Changes to a minibinder against a dinitrogenase cofactor biosynthesis domain

The target was a dinitrogenase iron-molybdenum cofactor biosynthesis domain-containing protein from Marinilabiliaceae.

Target sequence: MKACIPIMGNNTLQKERVANDFYKAQHYCIYDFDTDASVIYSLSDTNTIYMSLSEIKKQGIQIIITPNLRPMAAKILFENEIEVYKAVGNVTKENIDHYKRGLLQDFTETMIESKKDCASQSCASCSSSDSCH

Starting minibinder sequence: NPNNVSPETREKFRRRFEEMVRLEGLEAVAADIPEAIGTMMMAFPDVPLAVVRRLVKELIKEFQQ

In silico complex, binder last:
């Protein structure tokens, strides 16, 4: 089982700062939970412009830990059995450690259910304190 | 109009794009086209990047009108 974390640059593996957005990163830390080893995956070292779903699956990535990810991307990853967790620390190792302790919030469960559909239903219920007339 | 896409795939692509706009808002989608392309590539891994890029740009243009 492996995790993928977007990182800011070419620094050391788990000590690297977490990049703010998953798809804007040029480098990714791929952490293997079975071996406790990390590798850097750099888009510049491949023929890919994006961290694609096929590449995620090819690398054996099942977990993404990122500060931000657009809601639709999180939904698609969940549909493909890839879990997405919200990064809380600025350093990659901190987030890996938090994940191991069950301390990271799941992006897909919270985002998919509550964000747009709740707002829609809230318009039908709470915002209907404005009169439906 | 990309010649590489069946009518069914084009319709599915449009529906997913609409869902993205509904979840995120058109302004957010249009403000970062590379991210929108990457997202749609995830949903349609069998559609070539050049086609996805073209469809995303066409749909953004359509929705801004």
């Amino acid at each position: 089982m492996k995790a993928c974390i977007p990182i800011m640059g070419n620094n050391t593996l788990q000590k690297e700062r977490v990049a703010n957005d998953f798809y804007k990163a040029q480098h990714y830390c791929i952490y293997d939970f079975d071996t406790d080893a990390s590798v850097i995956y750099s888009l510049s070292d491949t023929n890919t412009i994006y961290m694609s779903l096929s590449e995620i699956k090819k690398q054996g990535i099942q977990i993404i830990i990122t500060p931000n990810l657009r809601p639709m991307a999180a939904k698609i990853l969940f549909e493909n059995e890839i879990e997405v967790y919200k990064a809380v620390g600025n350093v990659t190792k901190e987030n890996i450690d938090h994940y191991k302790r069950g301390l990271l919030q799941d992006f897909t469960e919270t985002m998919i259910e509550s964000k747009k559909d709740c707002a829609s239903q809230s318009c039908a219920s709470c915002s209907s304190s404005d009169s439906c007339h | 109009n990309p010649n590489n896409v069946s009518p069914e795939t084009r319709e599915k692509f449009r529906r997913r794009f609409e869902e993205m706009v509904r979840l995120e808002g058109l302004e957010a989608v249009a403000a970062d086209i590379p991210e929108a392309i990457g997202t749609m590539m995830m949903a349609f891994p069998d559609v070539p990047l050049a086609v996805v890029r073209r469809l995303v740009k066409e749909l953004i243009k359509e929705f801004q009108q």

Binding was never measured, and every structure and outcome described here came from computational prediction.

Trial 1. A36W was inferior by the score to the starting design, which served as the parent sequence. A36, in helix 3 of the binder, had only grazed R70, a loop residue of the target. With tryptophan there, the complex could not be modelled reliably. A large, rigid indole may not have fitted so close to the arginine, though there were no dependable new contacts to confirm this. The change was dropped.

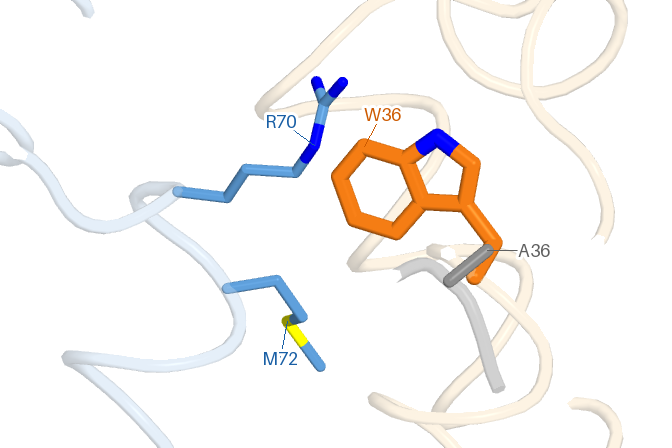
A36W beside target R70 and M72, with the old side chain in gray, the new one in orange and target residues in blue. Each close-up shows one of several predicted models, with close polar atoms joined by dashes; some don't hold up in repeat predictions, and the text doesn't count them.

Trial 2. E19K was predicted to weaken binding. In the parent sequence, E19 of binder helix 1 lay against target M72 and K75 and formed a salt bridge with K75. Lysine reversed the charge, so an attraction to K75 probably became a repulsion. The position of the variant on the target was uncertain, and E19 was retained.

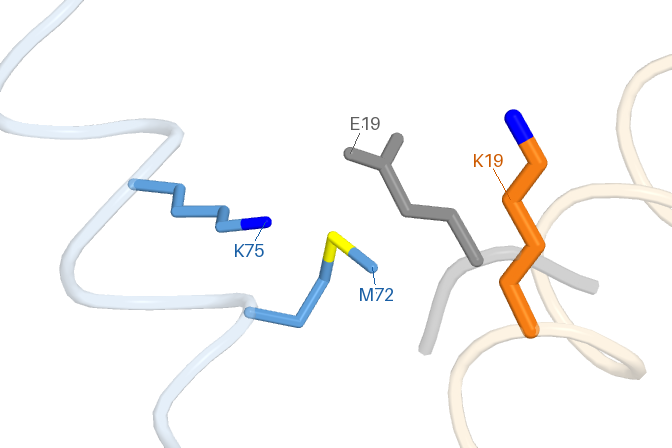
E19K with target M72 and K75.

Trial 3. E24M and A43M, made together, were inferior by the score. Binder E24, in helix 1, had rested against target R70 and P71, formed a salt bridge with R70 and accepted a hydrogen bond from the backbone of M72. Binder A43, in helix 3, had only brushed target I76. Methionine at 24 could not replace the polar interactions of a carboxylate, and methionine at 43 may have crowded the interface. No trustworthy binding mode emerged, and the loss could not be divided between the two changes. Neither was kept.

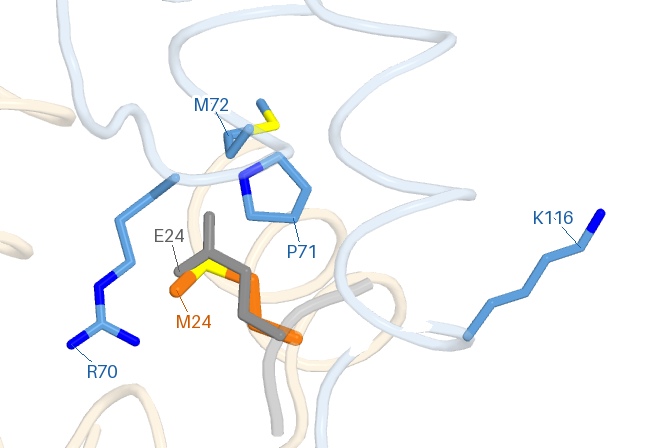
E24M with target R70, P71, M72 and K116.

Trial 4. Predicted binding weakened with E19Y. Tyrosine gave up the salt bridge to target K75 and put a bulky ring where the glutamate had lain against M72 and K75. The model no longer placed the binder with confidence. The shape of the ring may have mattered as much as the missing charge, but this trial could not separate them. The parent sequence stood.

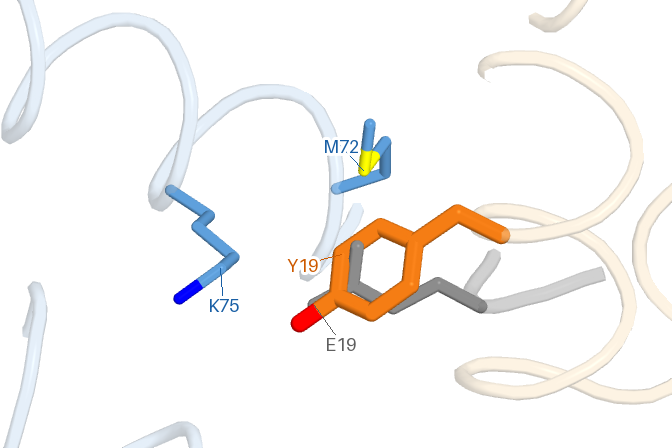
E19Y with target M72 and K75.

Trial 5. L23I left the score about level. L23, in binder helix 1, had touched target P71 and M72, whereas isoleucine reached only P71. Elsewhere, binder T39 lost its contact with target R70. Moving the branch of the side chain closer to the backbone thus trimmed the packing at no clear cost, which suggested some tolerance for aliphatic shape here. L23 stayed.

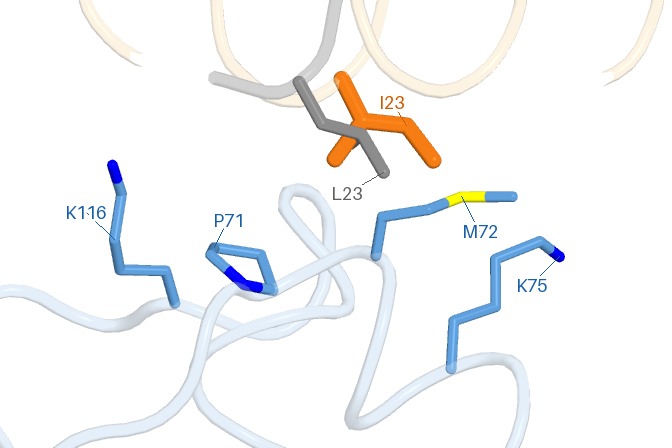
L23I with target P71, M72, K75 and K116.

Trial 6. T39V was superior by the score. T39, in binder helix 3, sat against target R70, M72 and A73, and valine kept the same neighbors. The two side chains are nearly identical in shape, but valine has a methyl group in place of the hydroxyl. That hydroxyl had shown no hydrogen bond to the target, so a nonpolar group probably suited the methionine and alanine beside it better. The V39 variant became the parent sequence.

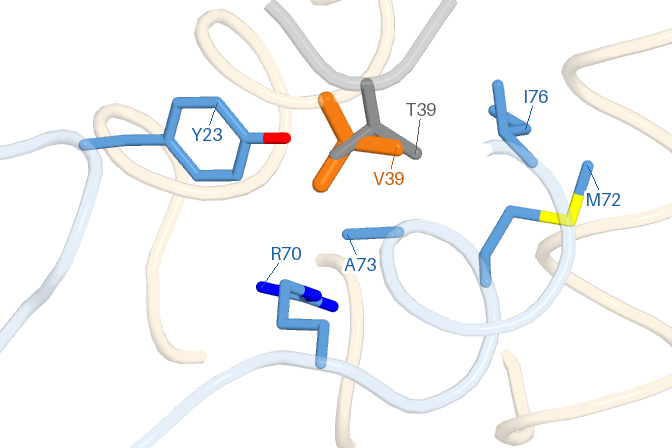
T39V with target Y23, R70, M72, A73 and I76.

Trial 7. R16F with E24L was predicted to weaken binding greatly. Binder R16, in helix 1, had contacted target M72 and formed a salt bridge with E79, while E24 had held R70 and the backbone of M72. Two hydrophobic replacements removed the charged groups behind both salt bridges, and the binder could not be placed reliably. The loss of these polar anchors was a likely cause, although the share of each was unknown. Both changes were discarded.

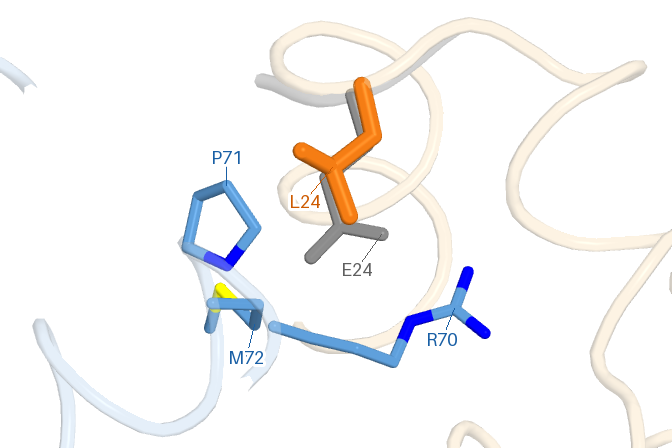
E24L with target R70, P71 and M72, the variant laid onto the pose of the earlier design.

Trial 8. The combination of E19K and E35G was inferior by the score. Binder E19 had paired with target K75, though it also lay near the like-charged E79. Binder E35, in helix 3, had leaned on target Y23 and R70, close to the acidic D21. Both changes removed an acid from beside another acid, yet the modelled complex became uncertain. Glycine offered no side chain for packing and may have loosened the helix, but E19K had already done harm alone, so no separate cost could be assigned to E35G. Neither went forward.

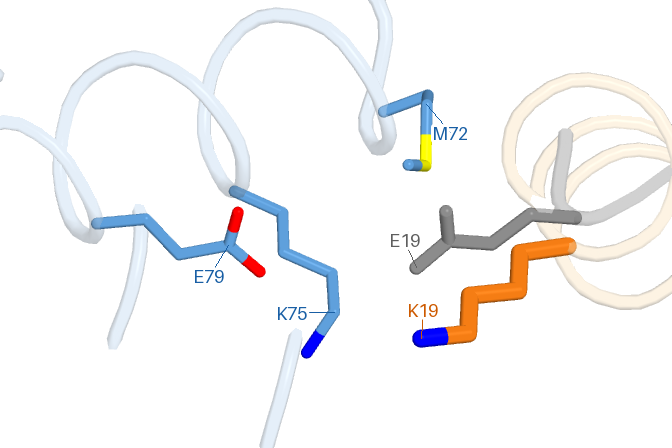
E19K with target M72, K75 and E79.

Trial 9. E19K paired with L49Q was far inferior by the score. Binder L49, in helix 4, had nestled against I49 and Y50 in a target loop. Glutamine brought a polar amide to this hydrophobic patch, while lysine again removed the salt bridge to target K75. No dependable arrangement of the two chains was found. The drop was larger than for E19K alone, hinting that the leucine mattered, although that earlier trial had used a different parent sequence. The pair was rejected.

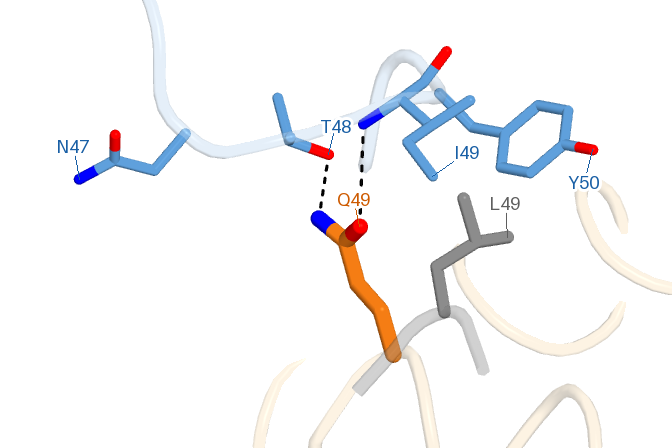
L49Q with target N47, T48, I49 and Y50.

Trial 10. A large loss of binding was predicted for E24A with P34L. Alanine lacked the carboxylate with which binder E24 had engaged target R70 and the M72 backbone. P34, in binder helix 3, had made a backbone hydrogen bond to target Y50. Leucine could in principle make that bond too, but losing the proline ring may have altered the local backbone. The variant had no well-defined position on the target, and either change could have been responsible. The parent sequence was unchanged.

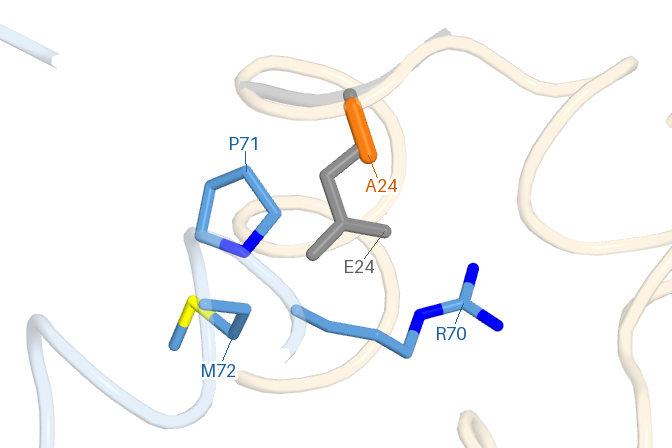
E24A with target R70, P71 and M72, the variant superposed on the earlier design's pose.

Trial 11. M42A, on its own, was far inferior by the score. M42 extended from binder helix 3 into a hydrophobic pocket lined by Y23, L53, A73, I76 and L77, all on target helices. Alanine was too short to span that space, and the model lost confidence in the complex. Filling this pocket with a sizeable nonpolar side chain appeared to be central to the interface. M42 was retained.

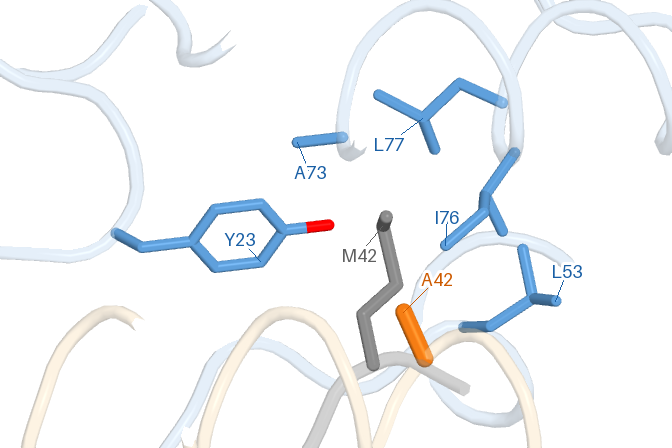
M42A with target Y23, L53, A73, I76 and L77.

Trial 12. E24D was predicted to strengthen binding. Aspartate gave up the contact with target P71 but still lay against R70, and it preserved both the salt bridge to R70 and the hydrogen bond to the M72 backbone. Being one methylene shorter, it may have held the same interactions with less flexibility to lose. Every variant that had removed this carboxylate had fared worse, consistent with a need for an acid here, though each had carried a second change. D24 joined V39 in the parent sequence.

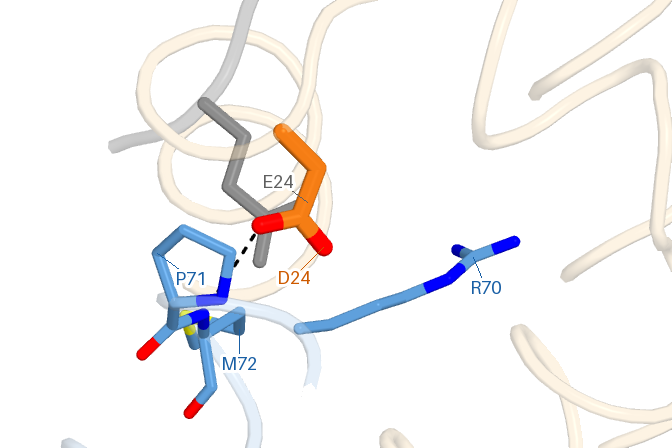
E24D with target R70, P71 and M72.

Trial 13. M20V together with E35T was far inferior by the score. At position 20 in binder helix 1, valine still touched target M72, as methionine had. E35 had formed a salt bridge with target R70 in this parent sequence; threonine lost the bridge but contacted R70 and Y23. Binder D32 gained a salt bridge to R70 and V39 gained a contact with it, while E19 no longer rested against target K75. These mixed shifts did not explain so large a drop. Both new residues are beta-branched and may have been less comfortable in helices. Neither was kept.

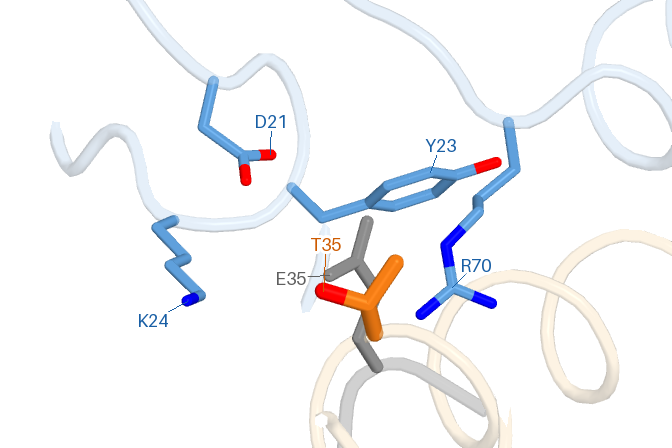
E35T with target D21, Y23, K24 and R70.

Trial 14. A28T had no clear effect on predicted binding. A28, in binder helix 2, formed a hydrogen bond to target R70 through its backbone, and threonine did the same. Binder D24 also came into contact with target M72. Because the bond at 28 used the main chain, a modestly larger side chain probably had little to add or disturb. A28 stayed.

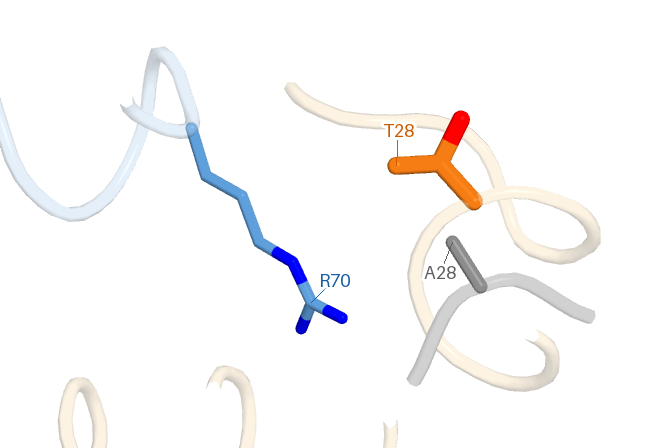
A28T with target R70.

Trial 15. R16F alone was inferior by the score. Phenylalanine kept the contact with target M72 and removed a positive charge from near K75, but it gave up the salt bridge to E79. Binder E35 gained a contact with target Y23 and V39 with R70, while E19 lost its packing against K75. The pairing with E79 was apparently worth more than these gains. The loss was smaller than in trial 7, suggesting that E24L had added to the damage there, though the parent sequences differed. R16 was retained.

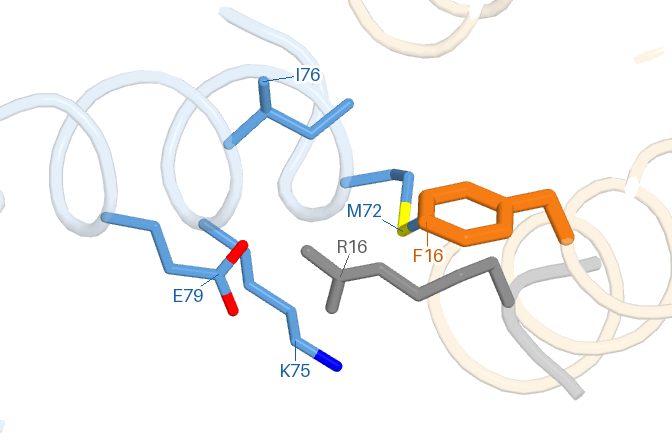
R16F with target M72, K75, I76 and E79.

Trial 16. E19I with A43G was predicted to weaken binding sharply. Isoleucine removed the salt bridge to target K75 and placed a beta-branched residue in binder helix 1. Glycine removed the methyl group that had lightly touched target I76, and it may have destabilized helix 3 right beside the pocket-filling M42. The resulting complex was too uncertain for its contacts to be read, so neither change could be singled out. Both were dropped.

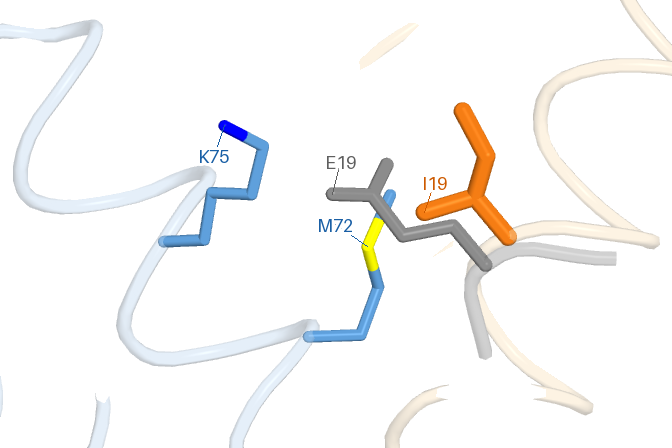
E19I with target M72 and K75.

Trial 17. A36S and M42L together were superior by the score. Where binder A36 had only skimmed target R70, serine formed a hydrogen bond to it, and V39 also gained a contact with R70. Leucine at 42 touched the same target residues as methionine: Y23, L53, A73, I76 and L77. A small polar group plausibly fitted where tryptophan had not, and leucine, unlike alanine, was large enough for the pocket. The gain could have come from either change or both, and both entered the parent sequence.

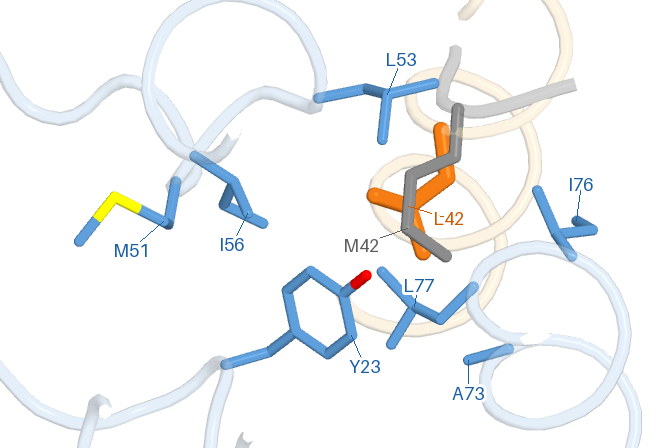
M42L with target Y23, M51, L53, I56, A73, I76 and L77.

Trial 18. With E19L, the score was essentially unchanged. Leucine kept the contacts with target M72 and K75, losing both the salt bridge to K75 and the unfavorable closeness to the charge of E79. Binder D32, in a loop, gained a backbone hydrogen bond to target R70. The salt bridge at 19 was therefore dispensable in this parent sequence. The earlier losses with lysine and tyrosine may have owed more to positive charge and aromatic bulk than to the missing acid. E19 remained.

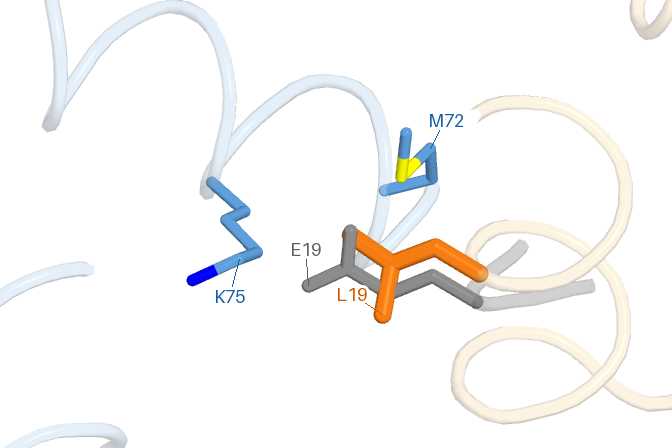
E19L with target M72 and K75.

Trial 19. E8A, A31E, M41K and V56T, introduced together, were predicted to strengthen binding. They lay in binder helices 1, 2, 3 and 4, respectively, and none had a persistent contact with the target before or after. The contacts therefore did not account for the gain. Three of the changes made nonpolar positions polar or charged, and alanine favors helices, so an effect on the binder's own fold or surface was possible. No single change could be credited, and all four were carried forward.

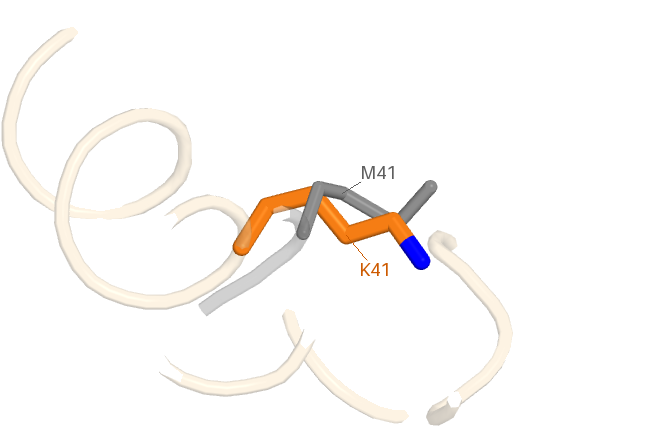
M41K, with no target residue near enough to be drawn.

The design from trial 19 was the best overall. It was far superior by the score to the starting design, and its interface was predicted with confidence. It carried E8A, E24D, A31E, A36S, T39V, M41K, M42L and V56T.

Final minibinder sequence: NPNNVSPATREKFRRRFEEMVRLDGLEAVAEDIPESIGVMKLAFPDVPLAVVRRLTKELIKEFQQ

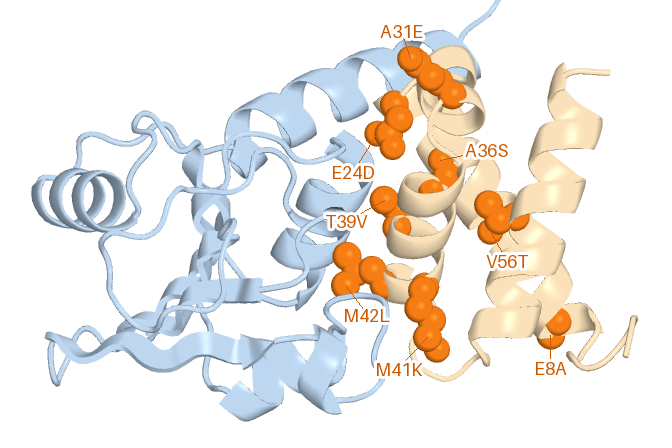
The whole final complex, with the target in pale blue, the binder in pale orange and the side chains that differ from the start as orange spheres.

For this target, the predictions favored a hydrophobic center on binder helix 3. Position 42 called for leucine or methionine to fill the pocket around target L53, A73, I76 and L77, and valine was preferred to threonine at 39, against target M72 and A73. Beside this center, target R70 and the M72 backbone favored an acid at binder position 24, with aspartate ahead of glutamate. In the final model, R70 was also held by binder S36 and the backbones of A28 and D32.

Around the edges, the predictions favored arginine at binder position 16 for target E79, and accepted glutamate or leucine at 19 beside target K75. Binder I37 and L49 covered target Y50, and D32 paired with target K24, though none was tested alone. Binder positions 23 and 28 tolerated modest changes.

The predictions argued against alanine at 42, tryptophan at 36, lysine or tyrosine at 19 and phenylalanine at 16. On the weaker evidence of paired changes, they also disfavored removing the acid at 24 or 35, replacing M20 or P34, making position 49 polar, and putting glycine or methionine at 43.